User: The target is a tRNA-binding domain-containing protein from Candidatus Doudnabacteria, possibly just one domain of it: MKFYIKWLKGFAGWTQPLPSGKGGDLRGRSSQNSALAPVMGDFPNVFVGEVLRVDKHPNADRLRLVAVSLGDRLVEPIVCGAFNFDVGDLVVLALPGAQIVRNIHTAEHEPFVLKKATIRGIESQGMICAAFELGAGSLTDKPEIVVVTKPVSPGAQFSSKMLE

The starting nanobody is: QVQLQESGGGLEQPGGSLRLSCATSGVIISTYVTGWYRQAPGKQRELVATFGRGGFKYYADFVEGRFTISRDNAKNTVYLQMNGLRPEDTAVYYCHAKRRSSGSGGRLDYWGQGTQVTVSS

Predicted structure:
């Protein structure tokens, strides 16, 4: 069984396509702007957060439960299958309602709107993003998320400049 | 040389209080995510509390409002105030400081030696 298929099957709902009628603005500028995000340069409901706790998922050895601070609030649990980060790292956290630029788990890589998902019996309160899902970089052969290395405060709304 | 040194453990009665201190040297503790872990005999080490670099405090569910983590940046020291102690709080308590090092290589991950807390029944 493919690991990423279990991620998608755990969602409480299906992804919705982004309104691609505005794609002309994005496509007309994406090749010169590192193409990480929509033309407006913002990611609604996507924030930089600080990892405060990481535990094993009680029902899956390849999953972890993560608590992420957005400075004034804590988001937990977040189910994540990547292991390239730990307590003290800054990550990119998408909350329900966020528009995800590229679906890493499908062949078409269509945009979608994030919803809460139950994964192996735990309702995940958000998604820690891979660079591919933010419109950056190439699809990798291993599950890895973005670790933000610039000095960004927890709770800042994510922008593609934070990855440059 | 980085050092984390815990103190303030000891023997206490149920309902009593202890204040653990973690004096640090060789780091600027405010640039780390810091915390307290505990390990009872025969059990896995478990998180008690985390103090985020921005000051956000996280507590494990079993703390139930009884413990308070704090940080004094001027003294480069992290504290755990433990109130309402119970026999199940008996463990070695470890101070922990962690951050990603600059560059691609690694993490700065430091542990203290531990301090024993014993709550007699």
């Amino acid at each position: 069984m493919k690991f990423y298929i279990k991620w998608l099957k755990g969602f409480a709902g299906w992804t919705q396509p982004l309104p691609s009628g505005k794609g002309g603005d994005l496509r007309g500028r994406s090749s010169q702007n590192s193409a990480l995000a929509p033309v407006m340069g913002d990611f609604p409901n996507v924030f930089v957060g600080e990892v405060l706790r990481v535990d094993k998922h009680p029902n899956a050895d390849r999953l972890r439960l993560v608590a992420v601070s957005l400075g004034d609030r804590l988001v937990e649990p977040i189910v994540c299958g990547a292991f390239n980060f730990d307590v003290g790292d800054l990550v990119v956290l998408a909350l329900p309602g966020a528009q995800i630029v590229r679906n890493i788990h499908t062949a078409e890589h269509e945009p979608f709107v994030l919803k809460k998902a139950t994964i192996r019996g735990i309702e995940s309160q958000g998604m820690i993003c891979a660079a591919f899902e933010l419109g950056a970089g190439s699809l990798t052969d291993k599950p890895e998320i973005v670790v933000v290395t610039k000095p960004v405060s927890p709770g800042a709304q994510f922008s593609s400049k934070m990855l440059e | 040389q980085v050092q984390l040194q815990e103190s303030g453990g000891g023997l206490e009665q149920p309902g009593g209080s202890l204040r653990l201190s973690c004096a640090t040297s060789g780091v600027i503790i405010s640039t780390y995510v810091t915390g307290w872990y505990r390990q009872a005999p025969g059990k896995q080490r478990e998180l008690v509390a985390t103090f985020g670099r921005g000051g956000f405090k996280y507590y494990a569910d079993f703390v139930e409002g009884r413990f308070t983590i704090s940080r004094d940046n001027a003294k480069n020291t992290v504290y755990l105030q433990m109130n309402g102690l119970r026999p199940e709080d008996t463990a070695v308590y470890y101070c922990h400081a962690k951050r990603r090092s600059s560059g691609s290589g690694g993490r700065l991950d430091y542990w203290g030696q531990g301090t024993q807390v014993t709550v007699s029944s």

Where does it sit?

Expert: It covers strands and loops where the target's acidic E50, D86 and D89 lie among hydrophobic L52, L74 and V87. The binder's CDR2 meets the region around E50 and L52, CDR1 rests on V87, and CDR3 reaches D86 and D89. Numbering is sequential along each chain, not an antibody scheme. All structures and binding outcomes here are computed, not measured.

User: What does the first step, binder R53→K in CDR2, do?

Expert: It is expected to hurt. The arginine forms a salt bridge with target E50 and hydrogen-bonds to the backbone of target G88, whereas the lysine variant has no reliable pose. Positive charge alone apparently cannot replace it. The starting design remains the incumbent, the best so far, on which each change is made.

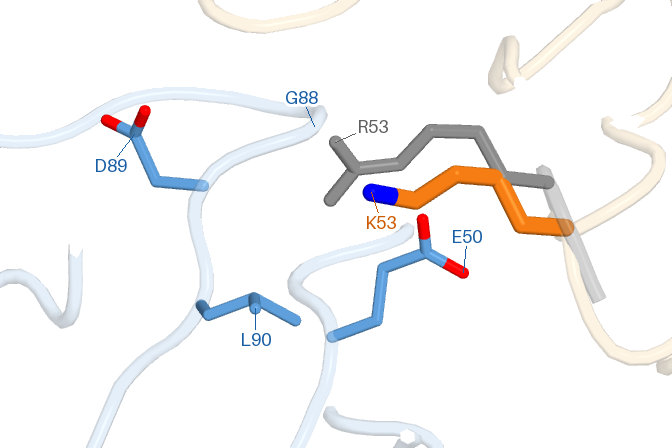
R53→K near target E50 and G88, with the old side chain gray, the new one orange and target residues blue. In every panel, a dashed line is a polar contact in that particular model; some don't hold up in repeat predictions, and the text doesn't count them.

User: And its neighbor, G52→K?

Expert: This is a poorer predicted binder, so glycine stays. It only grazes target E50 and L52, and with lysine the binder cannot be placed confidently. There may be too little room for a long side chain.

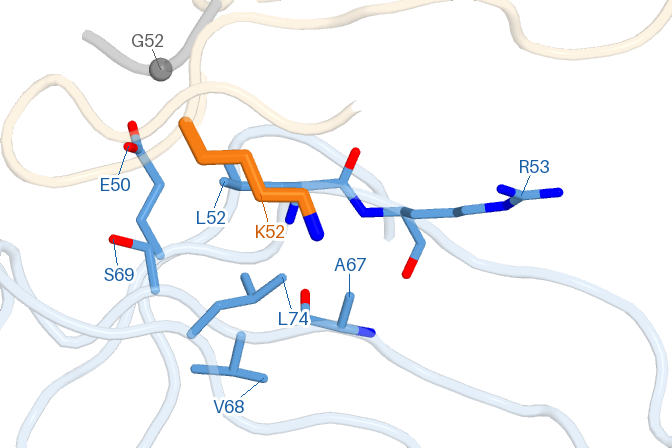
G52→K, laid onto the earlier pose, near target E50 and L52.

User: What about R100→L in CDR3?

Expert: The predicted effect is negative, and the change is dropped. Arginine pairs with target D89 and lies against V147. Leucine cannot form that salt bridge, which may explain its uncertain pose.

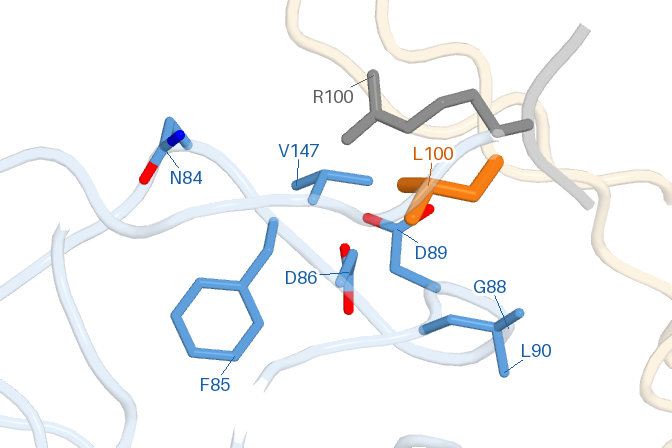
R100→L, laid onto the earlier pose, near target D89 and V147.

User: How does binder R53→H fare?

Expert: Predicted binding is about unchanged, and the incumbent stays. Histidine hydrogen-bonds to target E50 but gives up the salt bridge and the bond to G88. Binder R100 gains a salt bridge to E50, while binder K98 loses target D86 and V87. These shifts may offset each other.

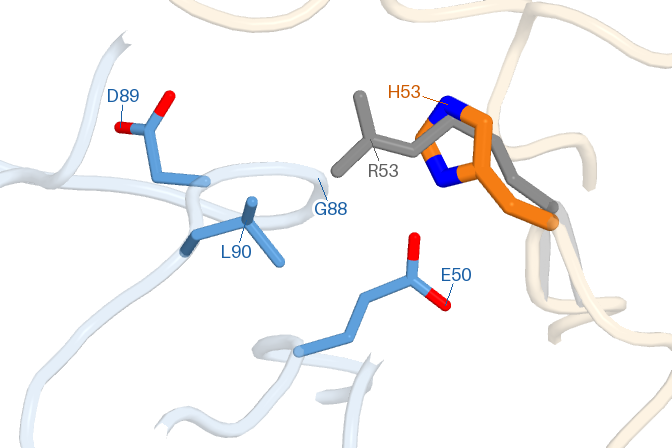
R53→H beside target E50, G88 and L90.

User: What happens with V33→L in CDR1?

Expert: It is expected to help greatly, and becomes the incumbent. Valine touches target E50, V87 and G88; leucine keeps V87 and G88. Binder R53 now reaches target L90 and P154, and binder K98 bonds to V87's backbone, though binder L47 and T50 lose their contacts. The longer side chain seems to reseat the nanobody, since its own contacts do not explain the gain.

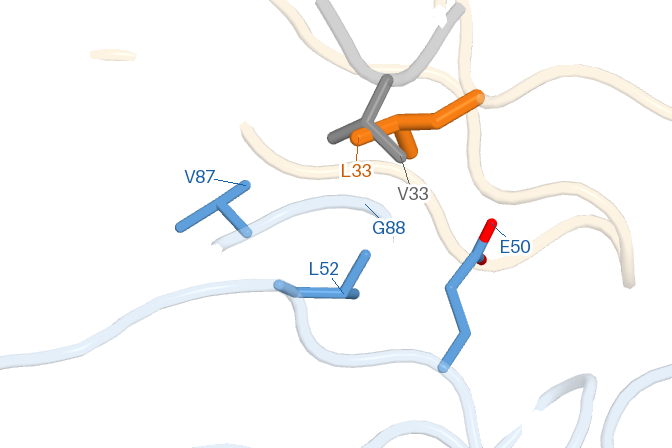
V33→L beside target E50, V87 and G88.

User: And R53→Y with F56→P, both in CDR2?

Expert: This is expected to be a far weaker binder and is set aside. No dependable pose emerges. The pair removes the salt bridge to target E50 and the ring lying on target L52, R73 and L74, and proline may distort the loop. Either change could be responsible.

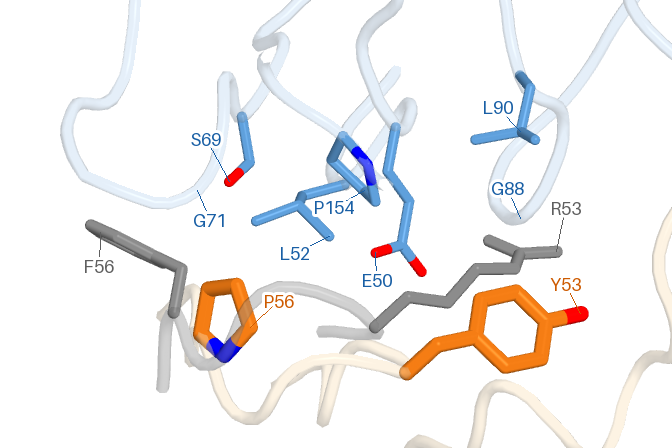
R53→Y and F56→P near target E50, L52 and G71.

User: What about F56→R alone?

Expert: It is expected to hurt, so phenylalanine stays. Arginine still lies on target L52 and L74, adds S69 and bonds to D72's backbone, but loses R73 and the backbone hydrogen bond with G71. A ring probably suits this partly hydrophobic patch better than a flexible, charged chain.

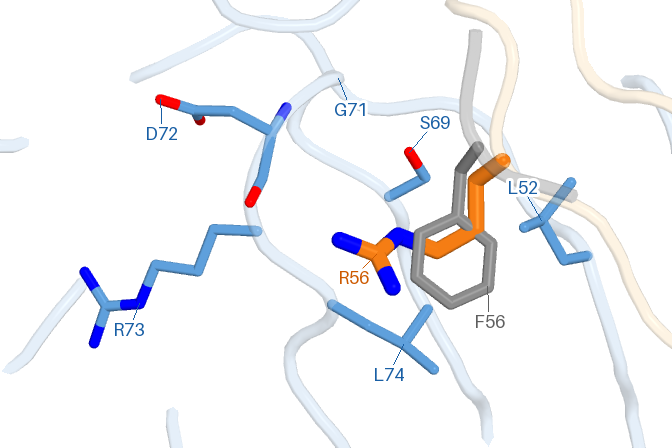
F56→R among target L52, D72 and L74.

User: Suppose F56→Y comes with R100→P, S102→R and R107→W in CDR3?

Expert: The predicted effect is strongly negative, and none is kept. In the incumbent, binder F56 covers the target's L52 patch, R100 pairs with target D89, S102 bonds to target T149, and R107 skims target D86. The variant has no trustworthy pose, and the blame cannot be divided.

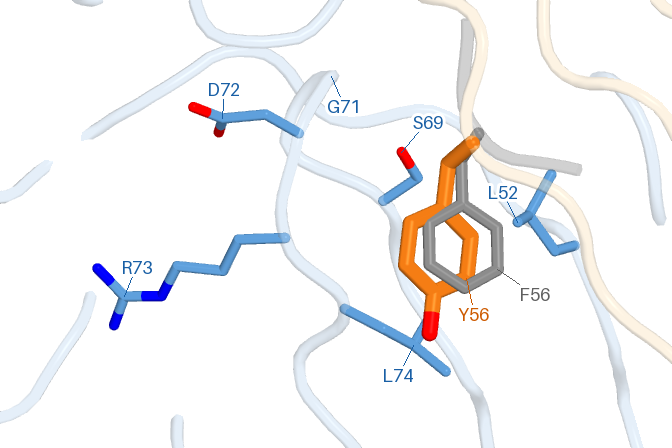
The F56→Y change near target L52, R73 and L74.

User: How about F56→V with S102→P?

Expert: That gives a poorer predicted binder, leaving the incumbent in place. Valine contacts the same target patch but lacks the backbone bond to G71, while proline loses serine's hydrogen bonds to target T149. Proline has neither a hydroxyl nor a backbone NH to donate, though either loss could matter.

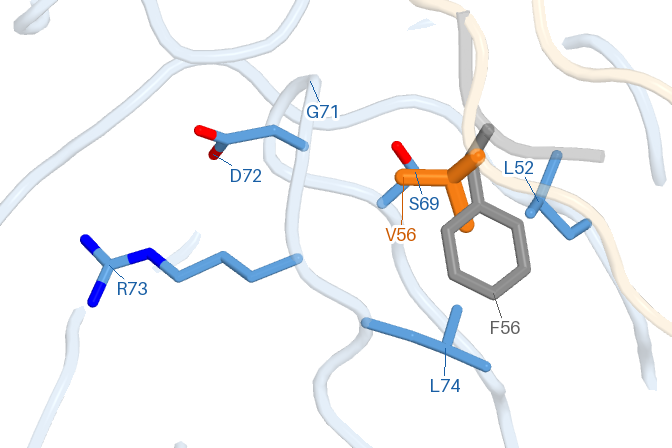
The F56→V change near target L52, G71 and L74.

User: What does R100→L do now that the binder carries L33?

Expert: It is expected to hurt badly and is again dropped. Here arginine bridges to target D89 and rests on V147 and T149; leucine leaves the pose unresolved. On both backgrounds, hydrophobic bulk seems a poor substitute for arginine's reach and charge.

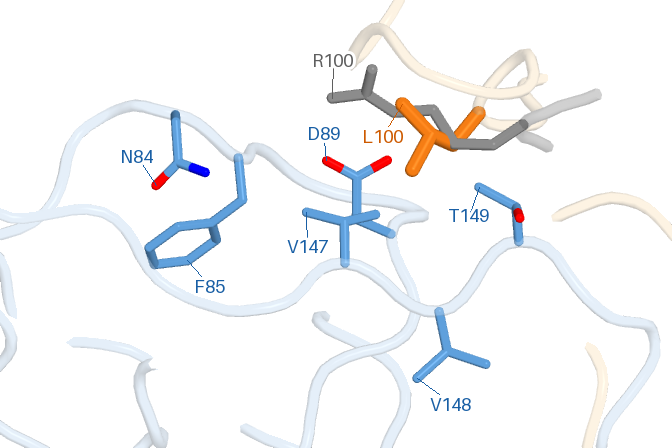
R100→L near target D89, V147 and T149.

User: And L33→E with G54→A in CDR2?

Expert: This is a far poorer predicted binder, so neither carries forward. Leucine sits on target V87 and G88, and glycine brushes target E50 and P154, but the variant cannot be placed reliably. Glutamate might be repelled by nearby E50, although alanine's part is not separated.

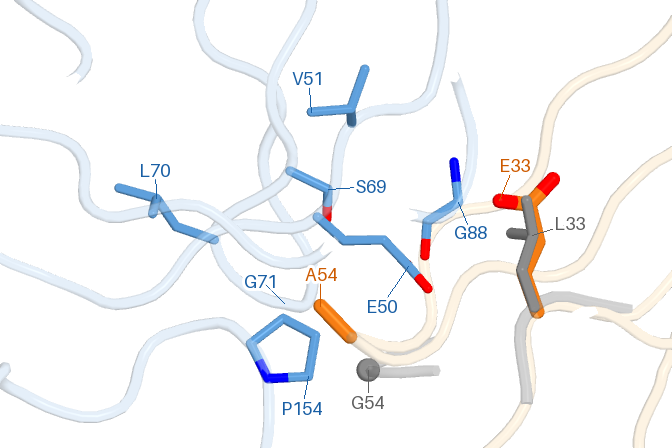
L33→E and G54→A, laid onto the earlier pose, near target E50, G88 and P154.

User: What about L33→R together with T50→A, F56→Y and Y58→W in CDR2?

Expert: This is expected to be a stronger binder, and it becomes the incumbent. Binder R33 keeps target V87 and G88, adds E50 and L52, and hydrogen-bonds to L52's backbone. Y56 holds phenylalanine's patch, adding target D72 but losing the G71 bond. W58 rests on target R53, which tyrosine only grazed, while binder position 50 makes little contact either way. Binder K98 also regains its salt bridge to target D86. The credit belongs to the set.

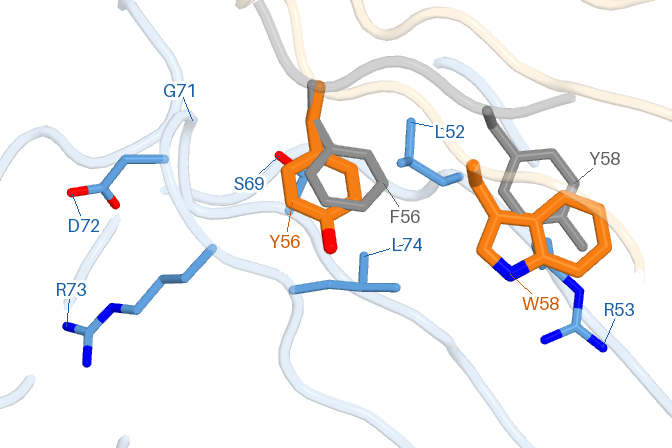
F56→Y and Y58→W near target L52, R53 and L74.

User: How do binder R53→E and R100→K fare?

Expert: Their predicted effect is strongly negative, and both arginines stay. No convincing pose is found. Glutamate puts a negative charge where arginine paired with target E50, and lysine may not reproduce R100's hold on both target D89 and N84's backbone. Neither cause is isolated.

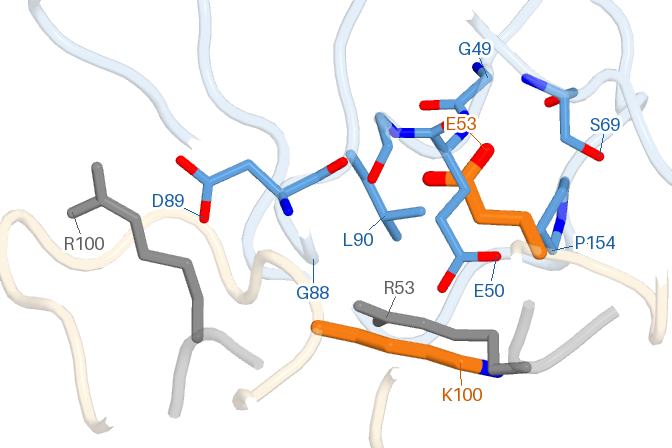
R53→E and R100→K, laid onto the earlier pose, near target E50 and D89.

User: And binder R53→N, G54→L, Y56→M and R100→D?

Expert: Together they are expected to hurt severely and are discarded. The pose is uncertain. They remove the arginines facing target E50 and D89 and the ring on target L52, while enlarging a glycine. Aspartate near D89 may add repulsion, one of several possible causes.

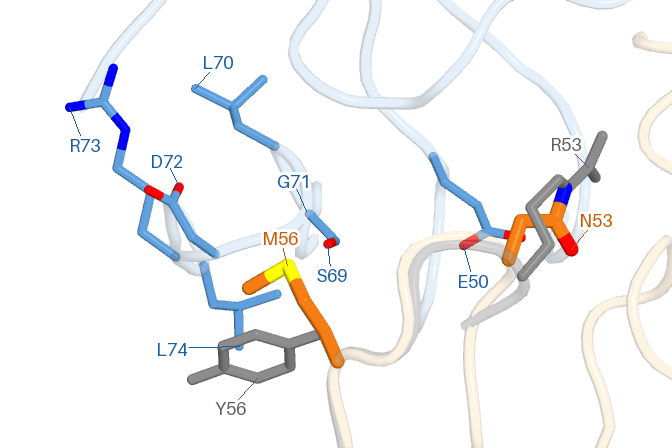
Y56→M and R53→N, laid onto the earlier pose, near target E50, R73 and L74.

User: What does R33→A do by itself?

Expert: It is expected to make a much weaker binder, so arginine stays. Alanine keeps only target V87, losing E50, G88 and the bond to L52's backbone. Binder R53 also slips off target L90 and P154. Despite new contacts elsewhere, position 33 appears to need reach.

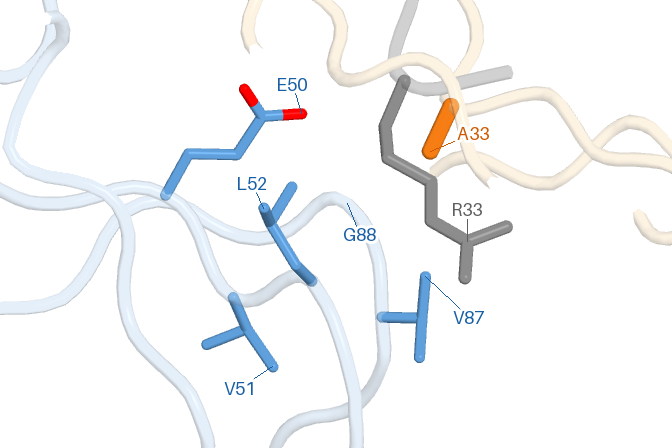
R33→A near target E50, L52 and V87.

User: What about G54→Y with R107→Y?

Expert: The predicted effect is positive, and both join the incumbent. Binder Y54 lies on target L90 and P154, where glycine offered little. Y107 replaces glancing contacts with packing against target F85, D86 and D89, and hydrogen-bonds to D89 and D86's backbone. Binder R53 loses its salt bridge to target E50 but stays in contact. The rings plausibly fill underused surface, though their separate contributions are unknown.

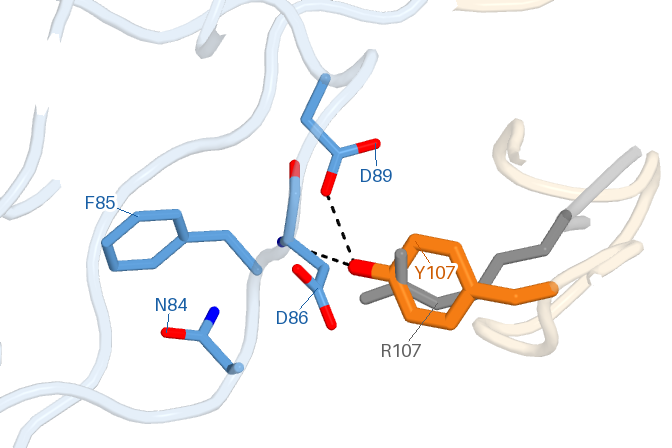
R107→Y beside target F85, D86 and D89.

User: Which design is best overall?

Expert: That last one, a far better predicted binder than the start, with a confidently modeled interface. It carries V33→R, T50→A, G54→Y, F56→Y, Y58→W and R107→Y: QVQLQESGGGLEQPGGSLRLSCATSGVIISTYRTGWYRQAPGKQRELVAAFGRYGYKWYADFVEGRFTISRDNAKNTVYLQMNGLRPEDTAVYYCHAKRRSSGSGGYLDYWGQGTQVTVSS

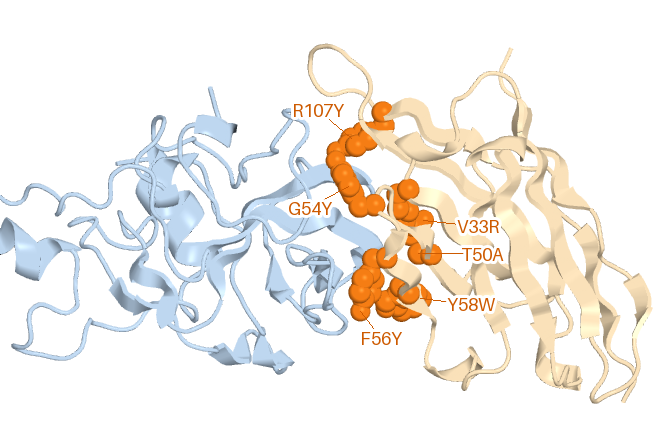
The final complex, target pale blue and binder pale orange, with side chains that differ from the start as orange spheres.

User: So what does this target want from a binder?

Expert: The predictions favor a long side chain at binder position 33, over target V87 and G88: leucine beats valine, and arginine beats alanine. They favor basic residues facing the target's acids, with binder K98 at D86 and R100 at D89. Binder position 53 seems to need suitable hydrogen bonding to target E50 more than charge, since histidine matches arginine and lysine does not.

Around these, they favor aromatic binder residues: position 56 on target L52 and L74, and, with support only from combined changes, Y54 on L90 and P154, W58 on target R53, and Y107 on F85 through D89.

They argue against lysine at binder position 52, arginine at 56, leucine at 100 and shortening 33. Acidic residues facing this acidic surface and prolines in the contacting loops also look unfavorable, though they appear only alongside other changes.